Mutations in a minibinder against a DUF3291 domain-containing protein

The target is a DUF3291 domain-containing protein from Alphaproteobacteria.

Target sequence: MADIVYVSITGLRLKKVWHAPVFWRHATASMSQAKAAEGCLSADARTIDGVDHTLSVWTSRDAMRAYLTKGAHLNAMKTFKRIATGKVYGFETATVPDWPQVHRLWLDEGKNV

Starting minibinder: DEEEEEEEELLIMLSNFYVMMEFMGKEDSDLFKRLAKKNPKAAMKFFSEAADKIEDDDDEEGEEIFKKLFLKFLKKNEKKFLQ

Predicted starting complex, target first:
């Protein structure tokens, strides 16, 4: 019937250029974990206007929350908080946003982390 | 398959190119981009080595470590292509 999914949008800006290698290491591990996680329908990343975005789509909010609290993403959170600033935004929808919409939603609705 | 995967990882790293321009100057950042496209394995090795050596708890030393590794990469690879 209606295929309601949970969409998770993130966007981070690095504080210093020399954090990029460590950020890349953690970001790639977190992306691999997301793609393998139960309930993950898709996960992708793109940089727009200097903001490193992720877009992940989940069967439920609970599935996304379980991913956040485990493994590589859990390990990455401490580092991301120290080396970057940014916002996140999650919502339920029947229609997954495209990248321009992702960036707009992040700007307008994102909550600081 | 291996070359495609390496190119995809390189493109992700280049997404931070704008930030690198402010820090290292446009000329060196443009040179890095050109050298990295010609030798993706060398660029991946640079980023992996930098990630290993730059502790996220040691911010004051990270800039110097990054600069040293970055300039080493440019000199090593520019010399190779100029000869």
């Amino acid at each position: 019937m209606a295929d309601i999914v949970y969409v998770s949008i993130t966007g981070l800006r690095l504080k210093k250029v020399w954090h990029a290698p460590v950020f890349w290491r953690h970001a790639t591990a977190s992306m691999s974990q997301a793609k393998a996680a139960e309930g993950c329908l898709s996960a992708d990343a793109r940089t727009i206007d200097g903001v490193d975005h992720t877009l992940s789509v989940w069967t439920s909010r609970d599935a996304m929350r379980a991913y956040l609290t485990k493994g590589a993403h859990l390990n990455a959170m401490k580092t991301f908080k120290r080396i970057a600033t940014g916002k996140v935004y999650g919502f339920e929808t029947a229609t997954v946003p495209d990248w321009p919409q992702v960036h707009r939603l992040w700007l307008d609705e994102g909550k600081n982390v | 398959d291996e070359e495609e995967e390496e190119e995809e990882e390189l493109l992700i790293m280049l997404s931070n190119f704008y930030v690198m321009m402010e820090f290292m100057g446009k000329e060196d950042s443009d040179l890095f981009k050109r050298l990295a496209k010609k030798n993706p394995k060398a660029a991946m090795k640079f980023f992996s080595e930098a990630a290993d050596k730059i502790e996220d708890d040691d911010d004051e030393e990270g800039e110097e470590i990054f600069k040293k590794l970055f300039l080493k990469f440019l000199k090593k690879n520019e010399k190779k292509f100029l000869q």

All structures and binding effects described here are inferred by computation, and none is measured.

(1) F47L+D59N+E63N is a poorer predicted binder than the starting design, which remains the working design. Originally, binder Phe47 rests on target Pro21, Glu63 lies against target Trp18, and Asp59 grazes target Trp18 and His19. The variant yields no reliable pose, so the loss cannot be assigned to the smaller side chain or to either missing charge.

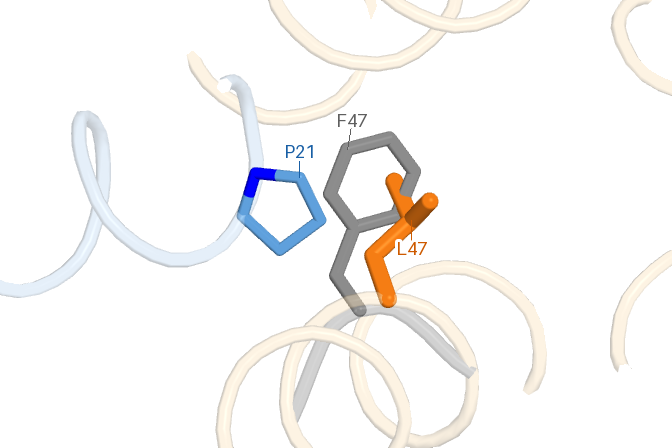
F47L near target Pro21, overlaid on the earlier pose, with the old side chain gray, the new one orange and target residues blue. Only one of the repeated predictions is pictured each time, with dashes for its possible hydrogen bonds; some don't hold up in repeat predictions, and the text doesn't count them.

(2) F47L+D57S leaves predicted binding about the same and is not carried forward. Binder residue 47 trades target Pro21 for Trp24, while Ser57 gives up the salt bridge that Asp57 makes with target Arg82. Leucine thus appears tolerable here, and that particular salt bridge dispensable, although the two effects could cancel.

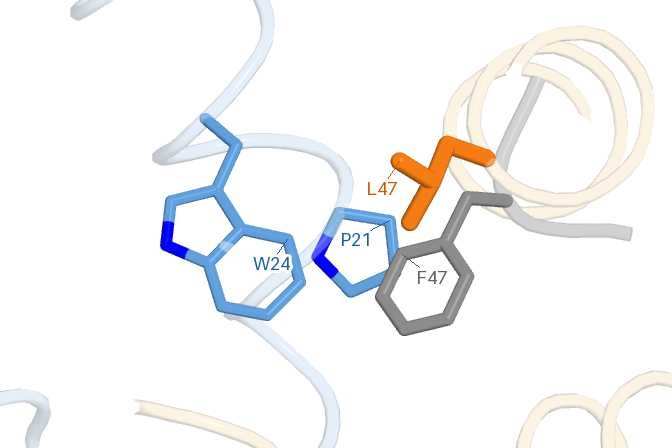
F47L with target Pro21 and Trp24.

(3) N16L+V19K is predicted to bind more tightly and becomes the working design. In the binder's first helix, Asn16 only brushes target Asp52, whereas Leu16 nestles against target Ala20, Phe23 and Trp24, a nonpolar surface suited to leucine. Val19 has no stable contact, but the longer Lys19 reaches target Leu14 and Val17 and hydrogen-bonds to the Leu14 backbone. Binder Glu9 and Ile12 also engage target Trp24, suggesting that the pair seats the whole helix better.

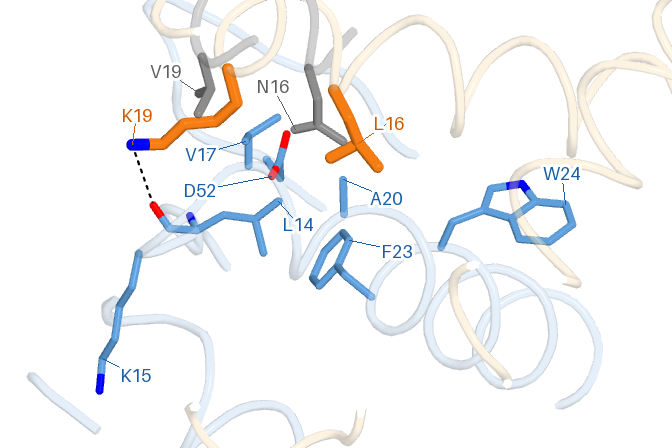
N16L+V19K with target Leu14, Val17, Ala20, Phe23, Trp24 and Asp52.

(4) K19I+F66Y has a strongly negative predicted effect and is discarded. Binder Ile19 cannot make lysine's side-chain hydrogen bond and merely skims target Thr47. In the fourth helix, Tyr66 keeps Phe66's contacts with target Trp18 and Pro21 but loses Val17. The pose shifts, breaking the salt bridge from binder Glu8 to target Lys35 and the new Glu9 and Ile12 contacts with target Trp24. Either mutation could be responsible.

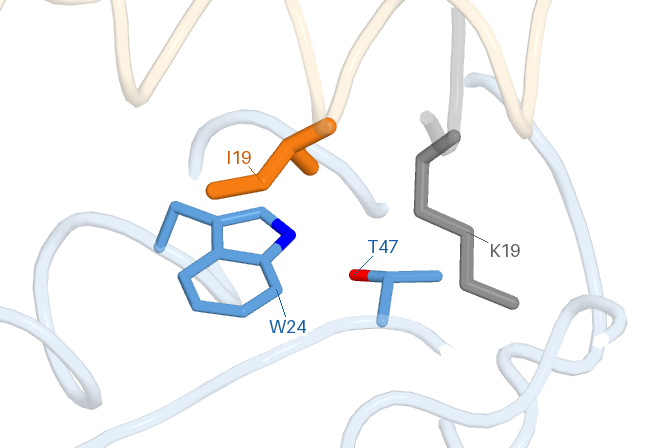
K19I with target Trp24 and Thr47, the old binder overlaid on the new pose.

(5) With D58E+E63D, predicted binding is essentially unchanged, and the working design stands. Both mutations preserve charge. Binder residue 58, in a loop, has no lasting contact in either form, and the shorter Asp63 still touches target Trp18. Elsewhere, some contacts lapse and binder Lys19 exchanges its bond to target Leu14 for a salt bridge with target Asp52, hinting that it has more than one usable partner.

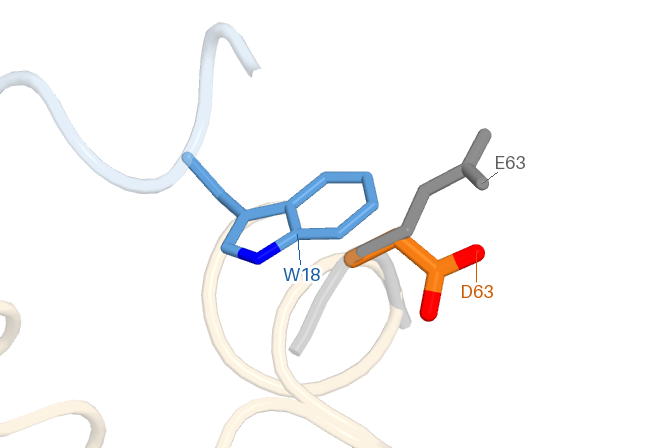
E63D with target Trp18.

(6) E9Q+M44F is a better predicted binder, and both mutations are retained. Binder Gln9, now uncharged, keeps the backbone hydrogen bond with target Trp24 and the contact with Thr28, though it stops packing against the tryptophan. In the third helix, Phe44 takes over methionine's contact with target Trp24, where a rigid aromatic ring may fit better. Binder Glu55 also gains a salt bridge with target Arg25 and a backbone hydrogen bond with Arg82. The share due to each mutation is unknown.

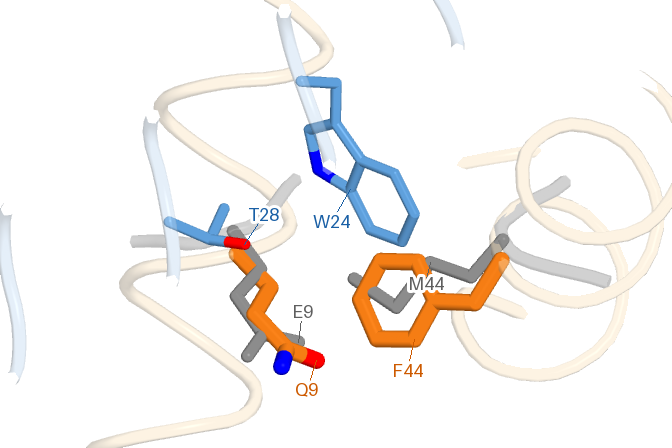
E9Q+M44F with target Trp24 and Thr28.

(7) K19F+F47I is predicted to bind far more weakly and is dropped. In the working design, binder Lys19 leans on target Val17, and Phe47 spans target Ala20, Pro21 and Trp24. No dependable complex emerges for the variant. Isoleucine may cover that surface poorly, or position 19 may need its charged tip, a reading consistent with round 4.

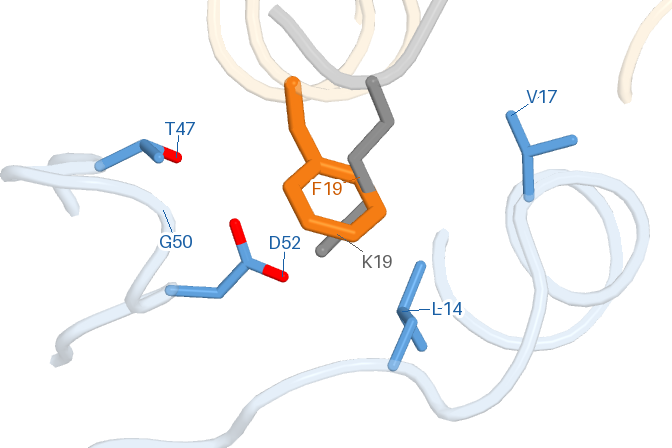
K19F overlaid on the earlier pose, with target Leu14, Val17, Thr47, Gly50 and Asp52.

(8) Y18R+M20F+D59L is expected to hurt greatly, so the working design stays. Binder Tyr18 lies against target Thr47 and Gly50 and hydrogen-bonds to Asp52 and the Gly50 backbone. Binder Met20 lightly touches target Val17, and Asp59 sits against target Lys16 and Trp18. Removing an acid beside a lysine is plausibly costly, but the variant's placement is too uncertain to single out a cause.

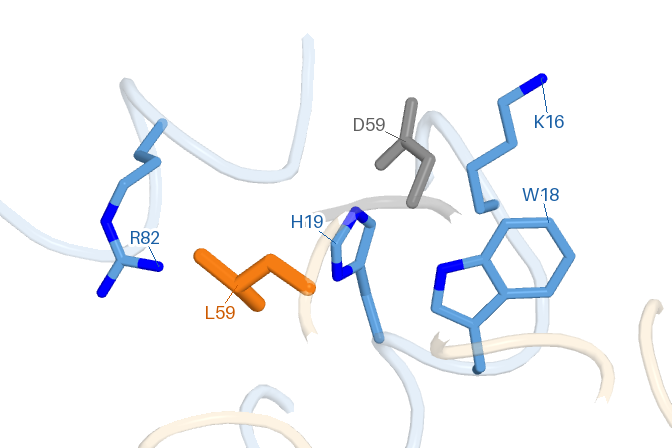
D59L overlaid on the earlier pose, with target Lys16, Trp18, His19 and Arg82.

(9) For M20A+F47Q+F66Y, the predicted effect is sharply negative, and none is kept. The original binder side chains all face one largely nonpolar stretch of the target: Met20 near Val17, Phe47 on Ala20, Pro21 and Trp24, and Phe66 on Trp18 and Pro21. The variant has no credible pose, perhaps because shortening one and adding polar groups to the others leaves this stretch poorly covered.

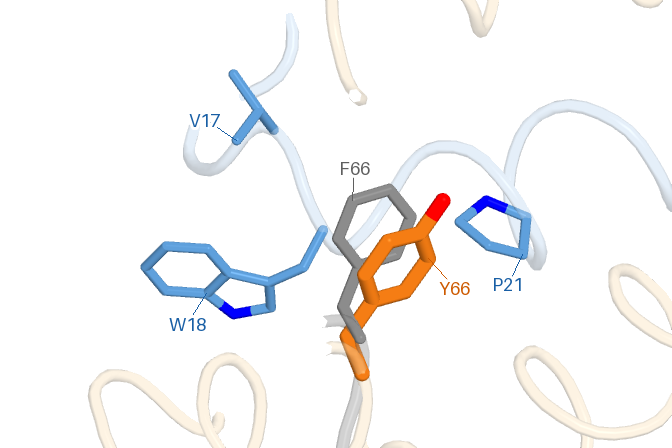
F66Y with target Val17, Trp18 and Pro21.

(10) S15R+A51M is a much poorer predicted binder and is set aside. Binder Ser15 has a backbone hydrogen bond with target Thr47, while Arg15 finds no regular partner. Ala51 fits against target Pro21 and Val22, and the longer Met51 extends to Trp24 and Arg25, leaving Val22. The pose moves, making new bonds to target Arg25 but pulling binder Gln9 and Ile12 off target Thr28. The added contacts apparently do not repay the disturbance to the first helix.

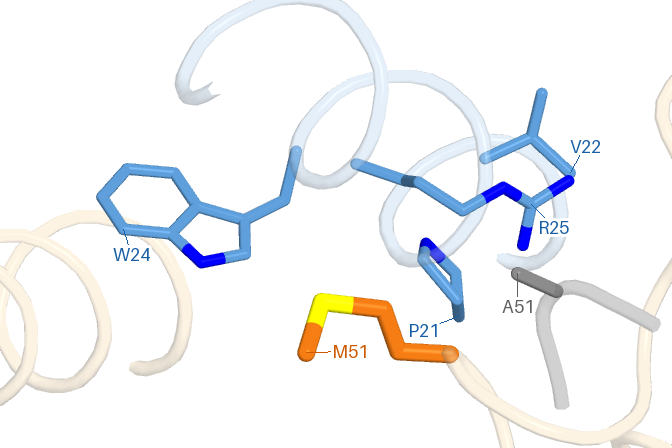
A51M with target Pro21, Val22, Trp24 and Arg25.

(11) L16F+Y18F+A51S is predicted to bind much more weakly and is not adopted. Binder Phe16 contacts target Trp24 in place of leucine's Ala20 and Phe23. Phe18, lacking the tyrosine hydroxyl, loses the contacts with target Thr47, Gly50 and Asp52. Ser51 adds a hydrogen bond to target Arg25, yet binder Gln9 loses its bond with target Trp24, and Ile12 leaves target Trp24 and Thr28. Poorer seating of the first helix is again a plausible explanation.

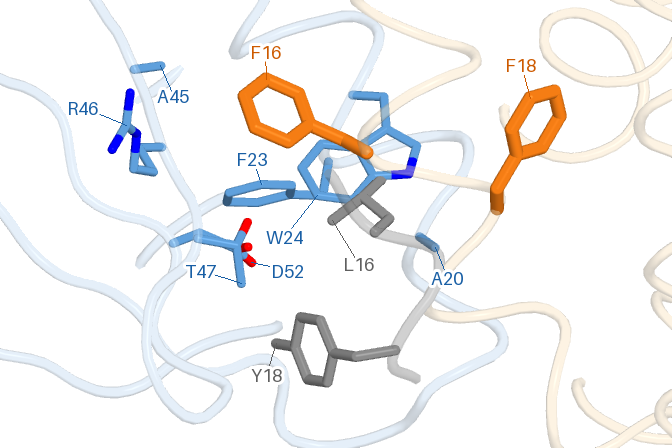
L16F+Y18F with target Ala20, Phe23, Trp24, Thr47 and Asp52.

(12) L11E+I12L+E63K has a positive predicted effect, and all three enter the working design. Binder residue 11 makes no consistent contact before or after, Leu12 keeps target Trp24 but releases Thr28, and Lys63 rests on target Trp18 as glutamate does. These contacts alone do not explain the gain. It may come from nearby adjustments: binder Leu16 regains target Trp24, and Lys19 forms a salt bridge with target Asp52 and a hydrogen bond to the Gly50 backbone. Meanwhile binder Tyr18 loses its contact with target Thr47 and its bond to Gly50, so these seem replaceable.

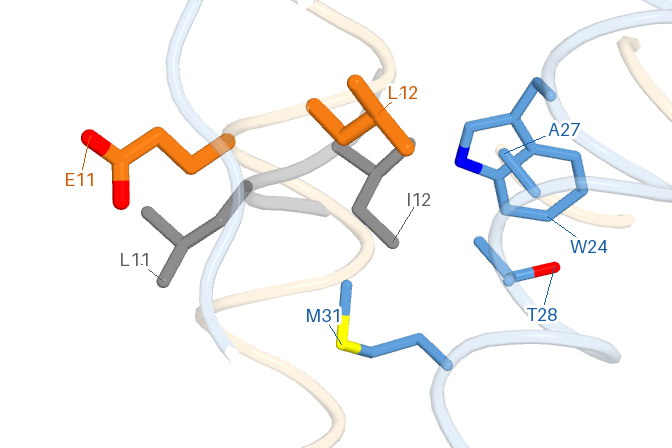
L11E+I12L with target Trp24, Ala27, Thr28 and Met31.

(13) D1S+F23H is expected to hurt and is left behind. Binder residue 1 stays clear of the target in both forms, making position 23 the likelier cause. Phe23 covers target Val17, whereas the more polar His23 contacts Trp18. Binder Lys19 also leaves target Val17, and loop residues Glu55 and Asp56 lose contacts with target His19 and Ile83, respectively. The valine probably prefers a nonpolar neighbour.

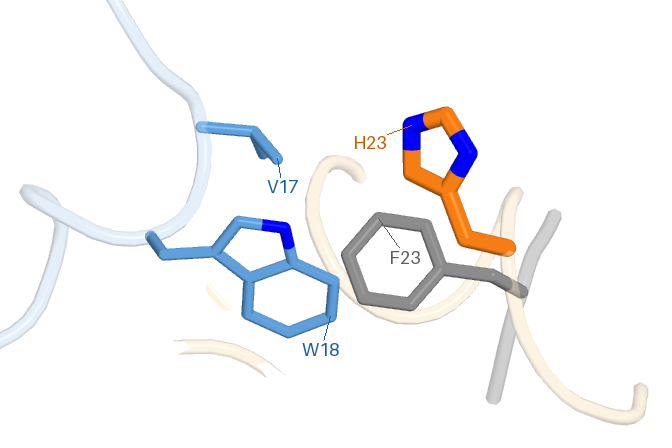
F23H with target Val17 and Trp18.

(14) A51W+D56E+E60V is a far poorer predicted binder, and the working design is unchanged. Binder Ala51 sits against target Pro21, Val22 and Arg25. Asp56 forms a salt bridge with target Arg82, touches Ile83 and makes a backbone hydrogen bond with His19, while Glu60 hardly reaches target Trp18. The variant cannot be placed with confidence. Crowding by tryptophan is a reasonable suspect, though the lengthened loop acid could also matter.

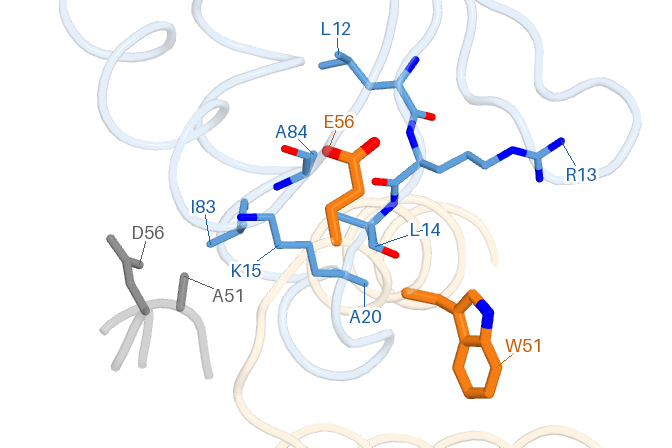
A51W+D56E overlaid on the earlier pose, with target Leu14, Lys15, Ala20 and Ile83.

(15) The predicted effect of E8Q+F47W is strongly negative, and neither mutation survives. Binder Gln8 reduces the salt bridge with target Lys35 to a hydrogen bond, although it also removes a like charge near target Asp44. Trp47 keeps target Pro21 but exchanges Trp24 for Ala20, and binder Lys19 and Glu55 lose contacts with target Val17 and His19, respectively. The lost ion pair, the larger ring or both may be at fault.

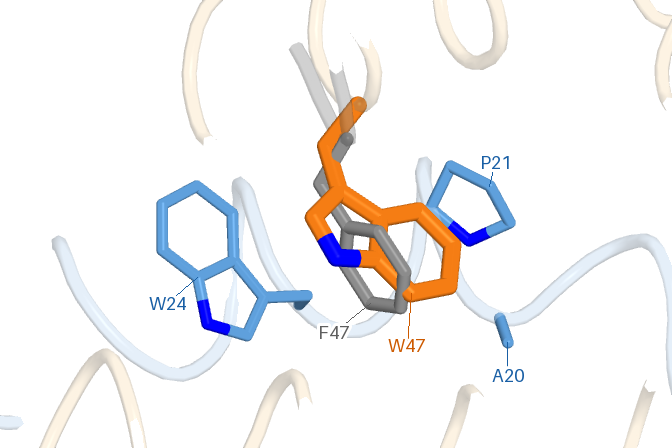
F47W with target Ala20, Pro21 and Trp24.

(16) S15F+D58M is expected to hurt severely and is rejected. In the working design, binder Ser15 hydrogen-bonds to target Thr47, and Asp58 has a backbone hydrogen bond with target Trp18. The variant gives no trustworthy pose. As in round 10, a large residue replaces Ser15, suggesting limited room there, but neither round isolates that mutation.

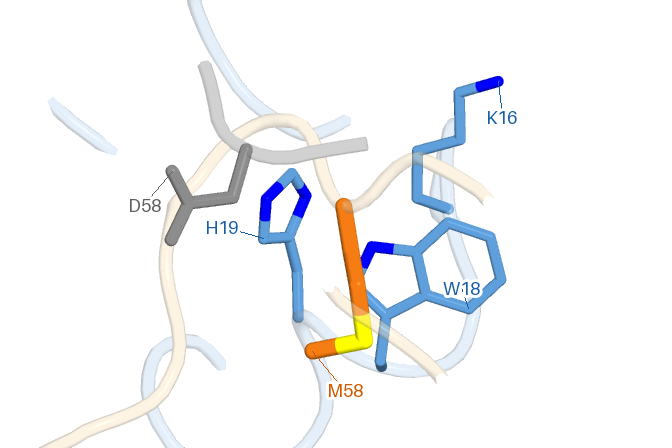
D58M overlaid on the earlier pose, with target Lys16, Trp18 and His19.

The best design is that of round 12, which carries E9Q+L11E+I12L+N16L+V19K+M44F+E63K. It is a far better predicted binder than the starting design, and its interface is modelled with confidence.

Final minibinder: DEEEEEEEQLELMLSLFYKMMEFMGKEDSDLFKRLAKKNPKAAFKFFSEAADKIEDDDDEEGKEIFKKLFLKFLKKNEKKFLQ

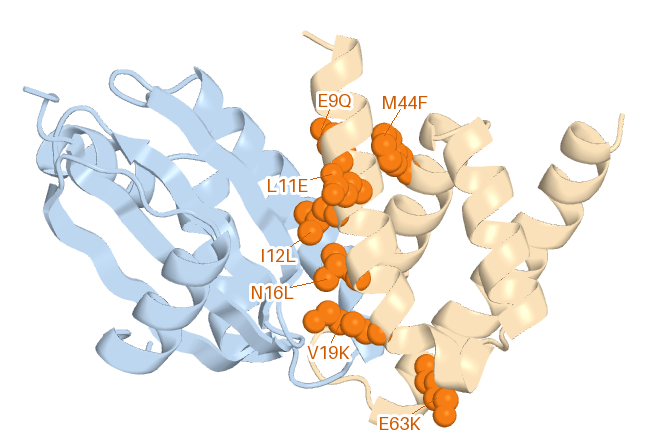
The final complex, with the target pale blue, the binder pale orange and side chains that differ from the start as orange spheres.

The predictions favor a binder that covers the target's helical stretch from Val17 to Trp24 with nonpolar side chains. Binder Leu12, Met13, Leu16, Phe44 and Phe47 surround target Trp24, Met20 and Phe23 cover target Val17, and Phe47, Ala50, Ala51 and Phe66 meet target Pro21. Small residues are favored at binder positions 15 and 51, and lysine at 19, where it can both touch target Val17 and pair with target Asp52. Around this core, binder acids face the target's basic residues: Glu8 with Lys35, Asp52 with Arg25, Asp56 with Arg82 and Asp59 with Lys16. Binder position 63, against target Trp18, accepts either charge.

The predictions disfavor variants with bulk at binder positions 15 or 51, a nonpolar residue at 19, added polarity at 23 or 66, or isoleucine, glutamine or tryptophan at 47. Each of these comes with other mutations, so the evidence on any single position is provisional. More broadly, the models favor keeping the first helix seated on target Trp24 and Thr28 over gaining contacts elsewhere at its expense.